Target, an SRPBCC family protein from Adhaeribacter: MKNHDVFDLTATIEIAKNPEIVFKYLADYTNDCKWRQEINRVEINIGTVAPGSLIIEDSFLSRRVPHYISKLQCQEFWENHRIVSETIQENLFWAKNTRVVEPLPNKAIKVTYQLQFDQSIVKHGLGFQLPKILVKFYTLVTMKKYLRVLRKNLEI

Starting minibinder: MSEAERAAKLAEELKRVWPKVLEYVERFERGETLSDEEYEELGLVALGFIQVMQNAELSLEEKREALYDMFGLTEEDREVVDRLVEEALEEQ

Predicted starting complex, target first:
Amino acid sequence: MKNHDVFDLTATIEIAKNPEIVFKYLADYTNDCKWRQEINRVEINIGTVAPGSLIIEDSFLSRRVPHYISKLQCQEFWENHRIVSETIQENLFWAKNTRVVEPLPNKAIKVTYQLQFDQSIVKHGLGFQLPKILVKFYTLVTMKKYLRVLRKNLEI
Amino acid sequence: MSEAERAAKLAEELKRVWPKVLEYVERFERGETLSDEEYEELGLVALGFIQVMQNAELSLEEKREALYDMFGLTEEDREVVDRLVEEALEEQ
């Protein structure tokens, strides 16, 4: 089996807010529709997110695929620091979502948002494979926009 | 704004952005962080490419010509777009 093209992209932002508040907001994936524009809704099968929790996302990939259902499982959960969720095996395409909160001097915190995903998700949404360099730029622009909305929501 | 007006506005922006694209890409590949504005300009290139490639009413040759026109390409730059189109087709 040849290696699949997997994208691995990271964006960061500084937020002037208590790290516990920022982490709690990020840890409740049902908030995702409030800062990730593509998200139609998120359901969590067991209470709060913890290792093993199933997270079910309904997202708008494109006009062709307005409802992409993605099932992820929480792989890592480190209170006030780090959350990792990864698609389960029966999901159509592999993806992994990492959220990190790190305190900074000056009462600010840094949020790091990392998305890893199979190129096949792009083809599924668009109906053709977007060239890799364009995927990288479009995705990074989108991730930076998500983080700006996240900051706006949290600093109000 | 009509669809035609929105498309014309995007094309006008892309003609402005295109001369800067190779420099932005080179800086990005060297590991440099681009500004938010520079990333947004590159995102417009991706958006324009997507809009043309998704147009089922265009043949492949028509898609190439539409991209040349949308970005205002000189003959020297057409090879770049041709490679992008070929890459999109190779994953079929």
């Amino acid at each position: 089996m040849k290696n699949h093209d997997v994208f691995d992209l990271t964006a960061t932002i500084e937020i002037a807010k208590n790290p516990e508040i920022v982490f709690k907001y990020l840890a409740d994936y049902t908030n995702d529709c409030k800062w990730r524009q593509e998200i139609n809704r998120v359901e969590i099968n067991i209470g709060t997110v913890a290792p093993g929790s199933l997270i079910i996302e309904d997202s708008f990939l494109s006009r062709r695929v307005p409802h992409y259902i993605s099932k992820l499982q929480c792989q890592e959960f480190w209170e006030n620091h780090r959350i990792v969720s990864e698609t389960i095996q029966e999901n159509l395409f592999w993806a992994k979502n990492t959220r990190v909160v790190e305190p900074l001097p000056n009462k600010a915190i840094k949020v790091t948002y990392q998305l890893q995903f199979d190129q096949s998700i792009v083809k599924h949404g668009l109906g053709f494979q977007l060239p890799k360099i364009l995927v990288k730029f479009y995705t990074l622009v989108t991730m930076k926009k998500y983080l700006r909305v996240l900051r706006k929501n949290l600093e109000i | 704004m009509s669809e035609a007006e929105r498309a014309a506005k995007l094309a006008e922006e892309l003609k402005r952005v295109w001369p800067k694209v190779l420099e932005y890409v080179e800086r990005f590949e060297r590991g440099e962080t681009l500004s938010d504005e520079e990333y947004e300009e590159l995102g417009l290139v991706a958006l324009g490419f997507i809009q043309v490639m998704q147009n089922a009413e265009l043949s492949l040759e028509e898609k190439r010509e539409a991209l040349y026109d949308m970005f205002g390409l000189t003959e020297e730059d057409r090879e770049v777009v041709d490679r992008l189109v070929e890459e999109a087709l190779e994953e079929q």

All structures and effects on binding described here are computed predictions, not laboratory measurements.

Trial 1 changes binder glutamine 54 to serine and glutamine 92 to asparagine, and predicted affinity rises over the starting design. Gln54 hydrogen-bonds to the backbone of target Leu126 and rests against target Phe128, whereas Ser54 only grazes that ring. The binder's terminal residue makes glancing contact in either form. These contacts do not explain the gain. Both replacements are kept, and this design becomes the reference, the best so far and the basis for further replacements.

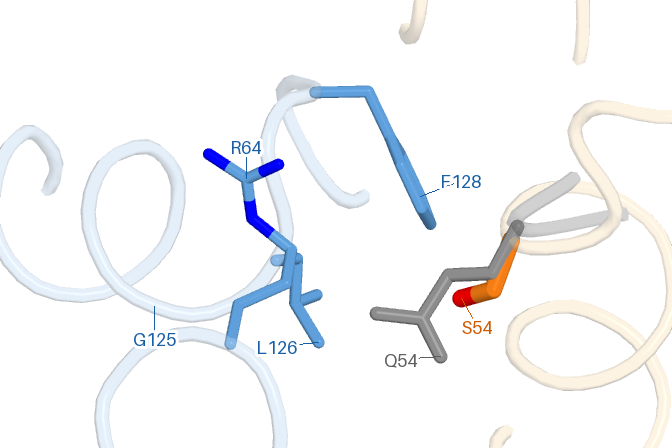
Glutamine 54 to serine, with the old side chain gray, the new one orange, and target residues including Leu126 and Phe128 blue. In every panel, a dashed line is a polar contact in that particular model; some don't hold up in repeat predictions, and the text doesn't count them.

In trial 2, changing aspartate 36 to glutamate and asparagine 92 to glutamine is expected to lower affinity. Asp36, on the binder's second helix, forms salt bridges with target Lys144 and Arg148, but the longer Glu36 keeps only Arg148. Binder Gln92 has no lasting contact. The lost bridge may contribute, and the reference stands.

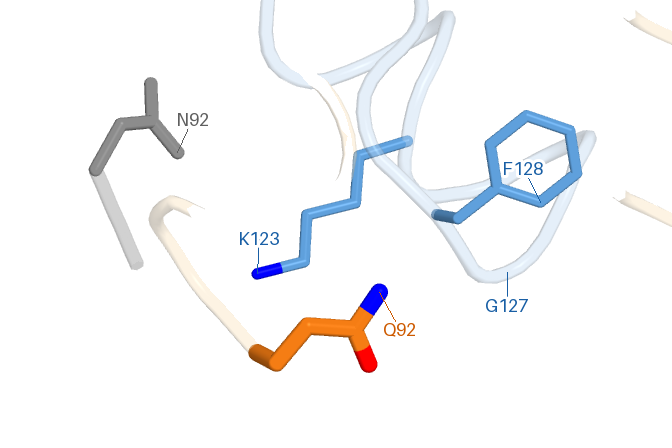
Asparagine 92 to glutamine near target Lys123, Gly127 and Phe128, with the old binder overlaid on the new pose.

Trial 3 changes leucine 84 to isoleucine, alanine 88 to methionine and glutamate 91 to aspartate, and predicted binding drops sharply. Binder Ile84 still meets target Pro131, and binder Asp91 still pairs with target Lys123. Met88, on the fourth helix, spreads over the target loop from Phe128 to Pro131, while binder Phe49 loses target Leu130 and Pro131. The added bulk may displace a more useful contact.

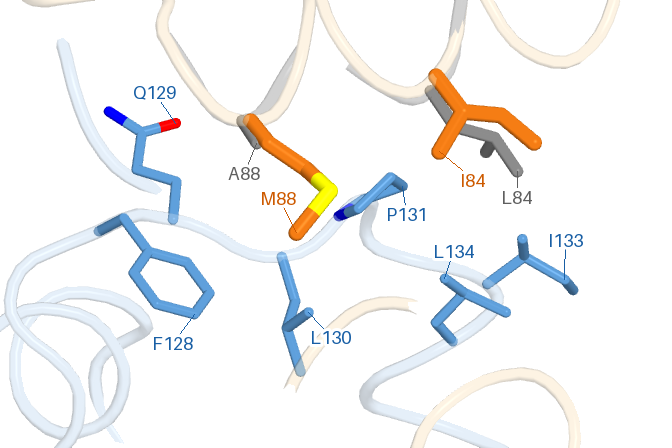
Alanine 88 to methionine and leucine 84 to isoleucine, with target Phe128 through Pro131, Ile133 and Leu134.

Once trial 4 changes glutamate 40 to glutamine and glutamate 87 to methionine, the binder is predicted to bind far more loosely. In the reference, Glu40 pairs with target Arg148, and Glu87 lies against target Pro131 while hydrogen-bonding to the backbone of target Lys132. Glutamine lacks the charge and methionine the carboxylate for these interactions. The variant cannot be placed reliably on the target, so its contacts are unknown.

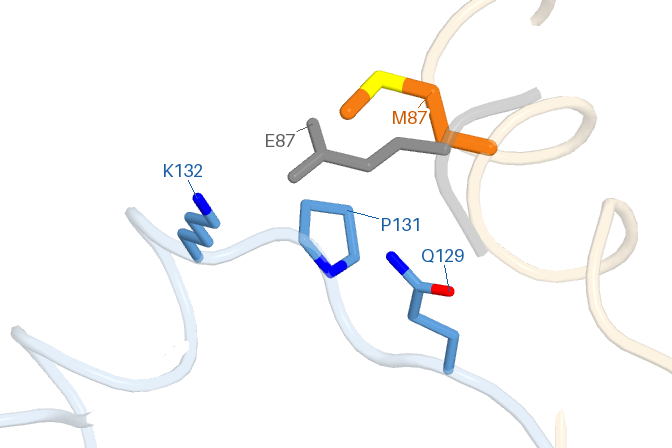
Glutamate 87 to methionine, with target Gln129, Pro131 and Lys132.

Trial 5 changes leucine 22 to lysine, threonine 33 to proline and alanine 56 to glutamate, making the modelled interaction stronger than in the reference. None of these binder positions touches the target consistently, before or after. Proline may stiffen the loop before the second helix, and the new charges may suit the binder's surface, but the contacts offer no explanation. This design becomes the reference.

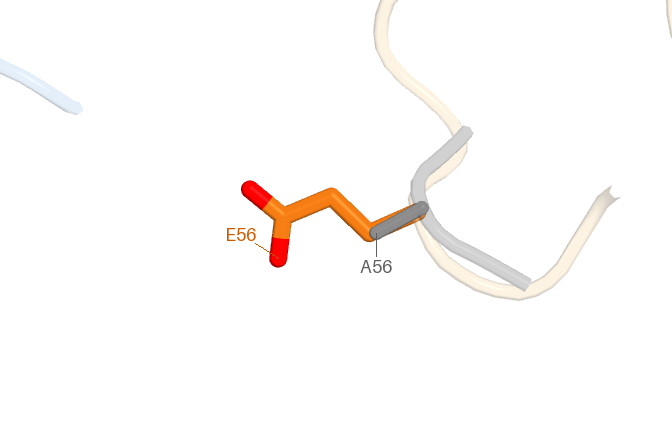
Alanine 56 to glutamate, with no target residue near enough to be drawn.

The trial 6 binder, with leucine 42 to phenylalanine, phenylalanine 49 to leucine and asparagine 92 to glutamine, is predicted to engage the target far less tightly than the reference. Binder Phe42 adds target Ile133 and Leu134 to the existing contact with Phe137, and binder Gln92 only brushes the target. However, where binder Phe49 spans target Leu130, Pro131 and Leu134, Leu49 reaches only Leu130, and binder Glu87 loses its hold too. Extra packing at 42 apparently cannot offset these losses.

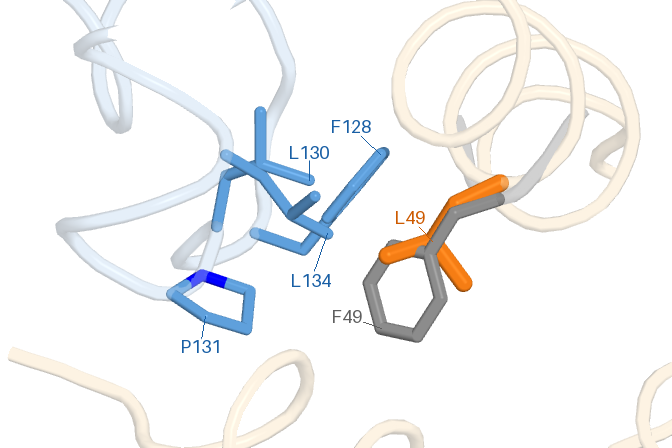
Phenylalanine 49 to leucine, with target Phe128, Leu130, Pro131 and Leu134.

With glutamate 29 to methionine, glutamate 40 to aspartate and glutamate 91 to proline introduced in trial 7, predicted affinity falls. Binder position 29 skims target Ile133 either way. Binder Asp40 keeps its charge but seems too short to reach target Arg148, and binder Pro91 gives up the salt bridge to target Lys123. Either loss could matter.

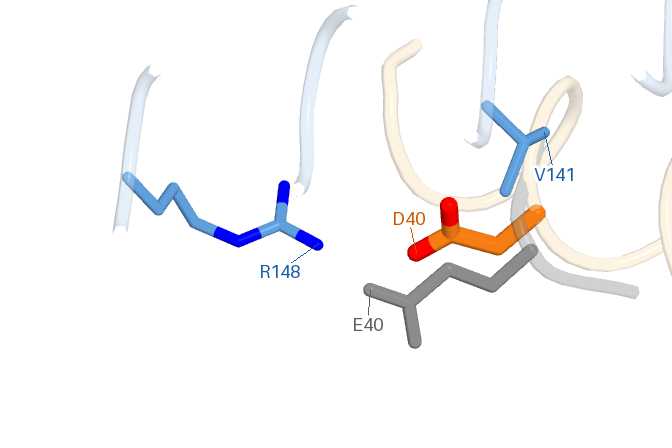
Glutamate 40 to aspartate, with target Val141 and Arg148.

In trial 8, changing phenylalanine 28 to tyrosine and alanine 88 to leucine is expected to lower affinity greatly. Phe28, on the binder's first helix, covers target Ile133, Lys136, Phe137 and Leu140. Tyr28 retains only Phe137, perhaps because its hydroxyl fits this largely nonpolar patch poorly. Binder Leu88 presses against the target loop, and neighbouring Glu87 loses its hydrogen bond to target Lys132.

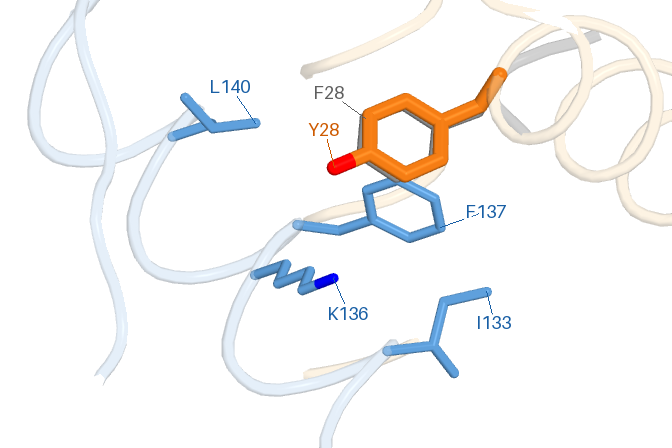
Phenylalanine 28 to tyrosine, with target Ile133, Lys136, Phe137 and Leu140.

Given isoleucine 50 to valine and glutamate 91 to aspartate in trial 9, computed binding drops. Binder Val50 still sits against target Leu126 and Leu130, and binder Asp91 keeps the bridge to target Lys123. Each side chain is a carbon shorter and may fit less snugly, though the unchanged partners leave the cause open.

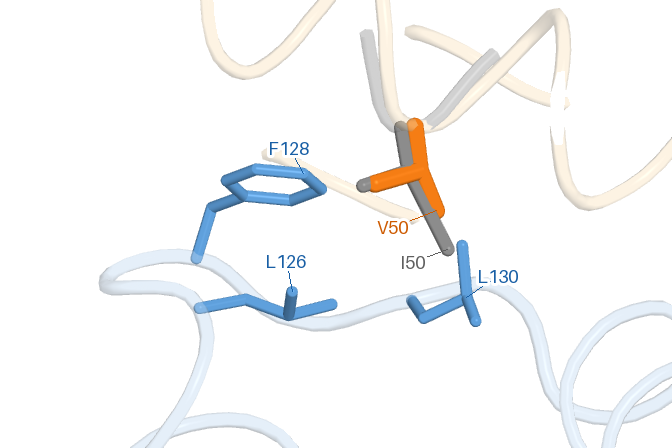
Isoleucine 50 to valine, with target Leu126, Phe128 and Leu130.

Once trial 10 changes glutamate 29 to tyrosine, phenylalanine 49 to leucine and glutamate 91 to glycine, the modelled binder holds the target much more loosely. Its Tyr29 makes little contact, its Leu49 misses target Leu130, and its Gly91 cannot form a salt bridge with target Lys123. The whole binder shifts, taking its Val25 and Phe28 off target Phe137, so the disruption extends beyond the replaced positions.

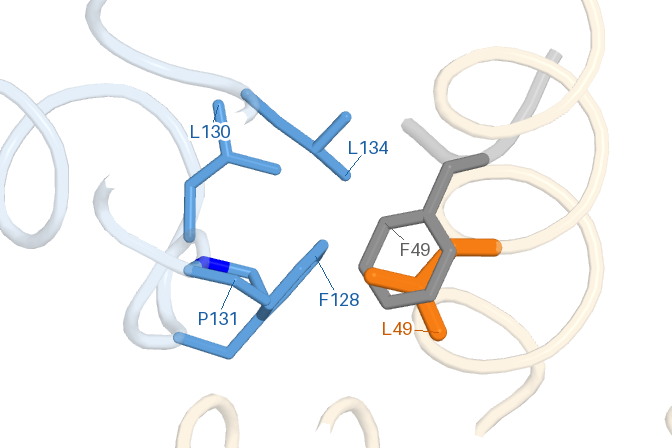
Phenylalanine 49 to leucine, shown with target Phe128, Leu130, Pro131 and Leu134.

Trial 11 changes phenylalanine 49 to leucine and glutamate 87 to tyrosine, making the predicted interaction far weaker than in the reference. Binder Leu49 keeps only target Leu130. Binder Tyr87 lies along target Gln129 to Pro131 and gains a backbone hydrogen bond with Gln129, but the bond to target Lys132 is gone. Leucine at 49 again covers less than the aromatic ring, a plausible cost, although other replacements accompany it each time.

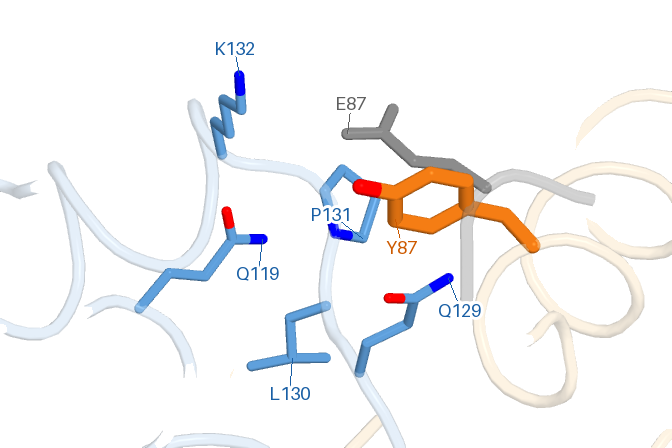
Glutamate 87 to tyrosine, with target Gln119 and Gln129 through Lys132.

The trial 12 binder, bearing glutamate 40 to valine, glutamate 87 to arginine and asparagine 92 to leucine, is expected to engage the target much less tightly than the reference. No dependable arrangement of the complex emerges, as in trial 4, which removes the same glutamates. Valine cannot pair with target Arg148, and arginine would bring positive charge near target Lys132. Together these trials suggest that one or both acids help position the binder.

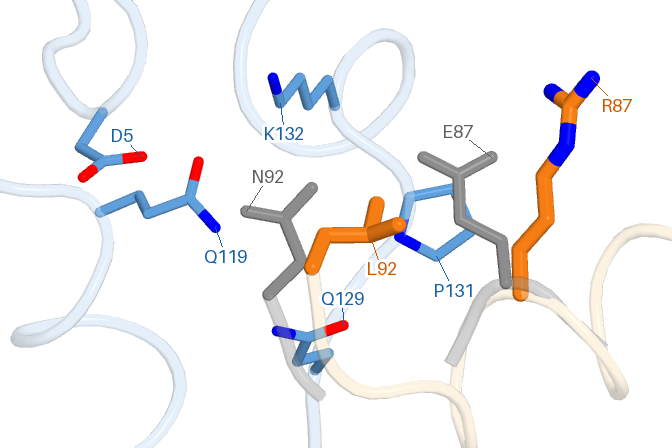
Glutamate 87 to arginine and asparagine 92 to leucine, with target residues including Gln129, Pro131 and Lys132.

With glutamate 41 to tyrosine, aspartate 82 to glutamate and glutamate 90 to arginine introduced in trial 13, predicted affinity rises. Binder positions 41 and 82 have no persistent target contact, and position 90 only grazes target Gln129 in either form. Elsewhere, binder Glu3 gains a salt bridge with target Arg63, while binder Ala88 loses a backbone hydrogen bond with target Gln129. The benefit appears indirect and cannot be assigned to one replacement. All three pass into the new reference.

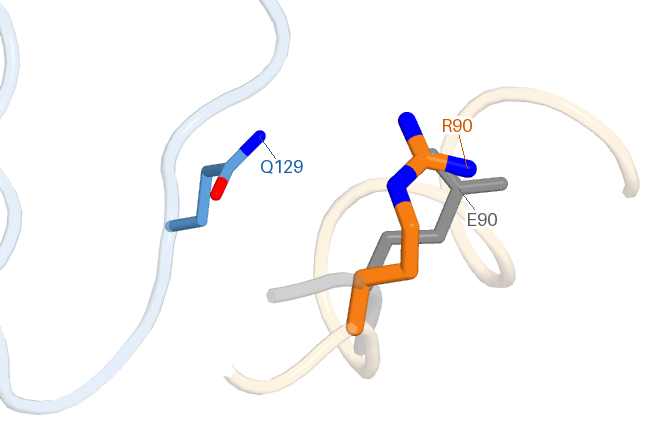
Glutamate 90 to arginine, with target Gln129.

In trial 14, changing tyrosine 39 to phenylalanine, alanine 46 to serine and asparagine 92 to aspartate is expected to leave affinity roughly intact. Binder Phe39 stays against target Lys144 and adds Val141. Binder Ser46 remains seated against target Leu134 and Tyr138 and hydrogen-bonds to the Leu134 backbone, while binder Asp92 bonds to target Gln119. The new hydrogen bonds may merely repay the cost of shedding water. The replacements are not carried forward.

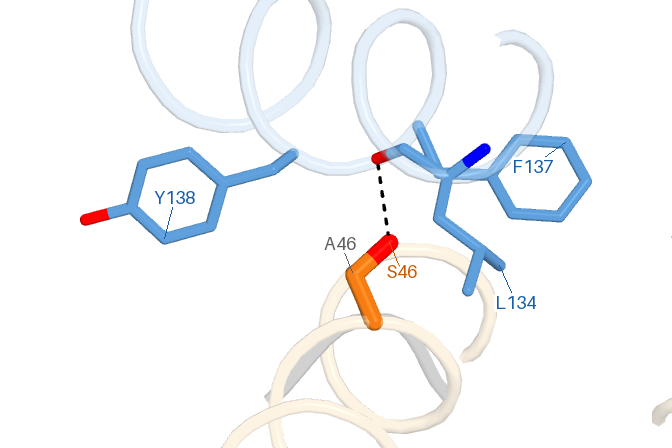
Alanine 46 to serine, with target Leu134, Phe137 and Tyr138.

Given valine 25 to isoleucine, glutamate 29 to aspartate and alanine 88 to leucine in trial 15, predicted binding drops steeply. Binder Ile25 keeps target Phe137, but Asp29 scarcely reaches target Ile133, which Glu29 leans on in this reference. Binder Leu88 settles on target Leu130 and Pro131, the very residues that binder Phe49 loses. As in trial 3, a large side chain at 88 seems to compete with Phe49.

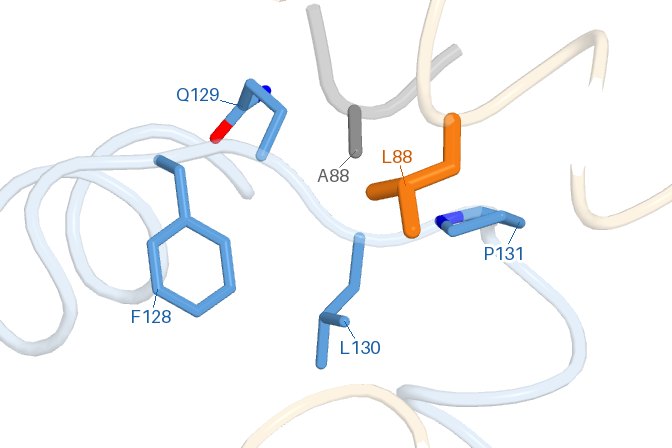
Alanine 88 to leucine, with target Phe128 through Pro131.

Once trial 16 changes tyrosine 39 to phenylalanine and glutamate 87 to leucine, the binder is predicted to bind far more loosely. Its Phe39 still meets target Lys144. Its Leu87 still touches target Pro131, but the side chain cannot hydrogen-bond to the backbone of target Lys132. Since Phe39 appears tolerated in trial 14, the missing carboxylate at 87 is the likelier cause.

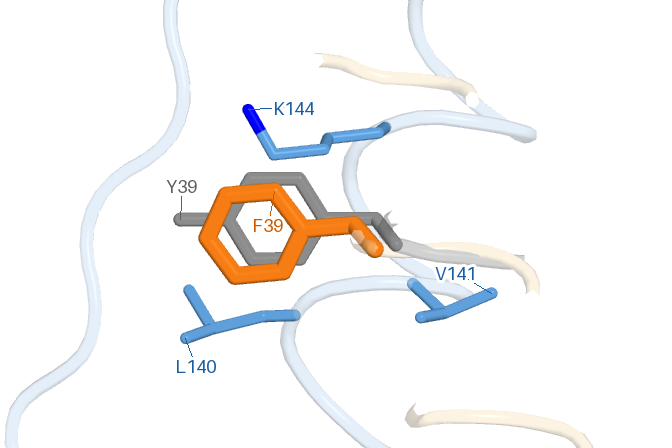
Tyrosine 39 to phenylalanine, with target Leu140, Val141 and Lys144.

Trial 17 changes glutamate 3 to glutamine, isoleucine 50 to valine and leucine 84 to isoleucine, making the computed interaction much weaker than in the reference. The binder's neutral Gln3 loses the bridge to target Arg63. Its Val50 and Ile84 keep their partners, yet its Ala46 leaves target Tyr138 and its Phe49 leaves target Leu130 and Pro131. Even conservative changes of shape may unsettle neighbouring packing.

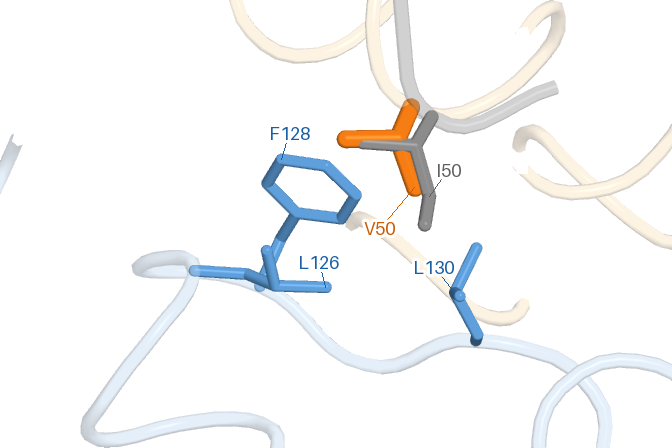
Isoleucine 50 to valine, shown with target Leu126, Phe128 and Leu130.

The trial 18 binder, with lysine 22 to isoleucine, proline 33 to methionine and asparagine 92 to methionine, is predicted to engage the target far less tightly than the reference. Binder positions 22 and 33 still make no consistent contact, and Met92 gains one with target Gln129, so the interface does not account for the loss. Two replacements from trial 5 are overwritten, which suggests an effect through the binder's own structure.

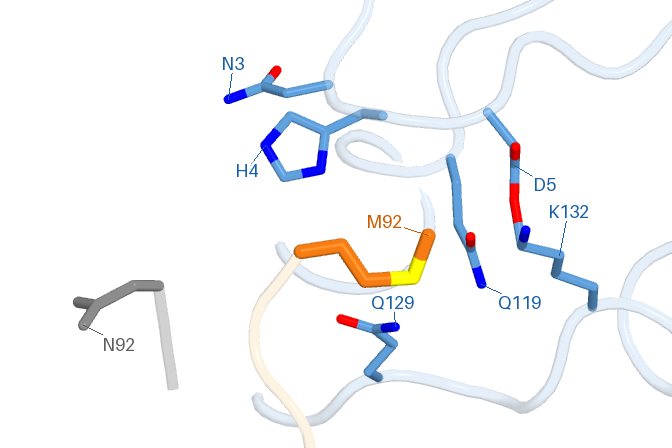
Asparagine 92 to methionine near target residues including Gln119, Gln129 and Lys132, with the old binder overlaid on the new pose.

The best design overall is that of trial 13, which also carries the replacements from trials 1 and 5 and is predicted to bind far more tightly than the starting design.

Final sequence: MSEAERAAKLAEELKRVWPKVKEYVERFERGEPLSDEEYEYLGLVALGFIQVMSNEELSLEEKREALYDMFGLTEEDREVVERLVEEALREN

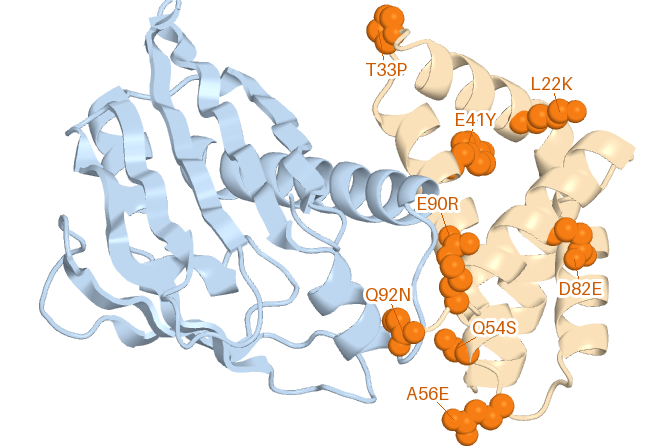
The final complex, with the target pale blue, the binder pale orange and side chains that differ from the start as orange spheres.

The predictions favor a binder that lays a hydrophobic face over the target from Leu126 to Leu140 and surrounds it with acidic side chains. Every trial combines replacements, so preferences at single positions are inferences. At the centre, they favor binder Phe49 across target Leu130, Pro131 and Leu134, and binder Phe28 against target Lys136, Phe137 and Leu140. Binder Val25 and Leu42 also cover target Phe137, binder Ile50 and Met53 meet target Leu126 and Phe128 respectively, and binder Leu84 rests on target Pro131. Small side chains suit binder positions 46 and 88, and either tyrosine or phenylalanine appears acceptable at 39.

Among polar contacts, the best-supported preference is binder Glu87 bonded to the backbone of target Lys132. Binder Asp36 and Glu40 pair with target Arg148, and length seems to matter alongside charge. Binder Glu3 pairs with target Arg63. Binder Glu91 is also worth keeping, since every design that replaces it has lower predicted affinity, although its bridge to target Lys123 is not a steady feature of the final complex.

The predictions disfavor designs with bulk at binder position 88, leucine at 49, tyrosine at 28, valine at 50, isoleucine at 84, or shortened or removed interface acids. All the predicted gains come with new residues that hardly touch the target, which favors preserving the central contacts, keeping binder Lys22 and Pro33, and exploring the periphery.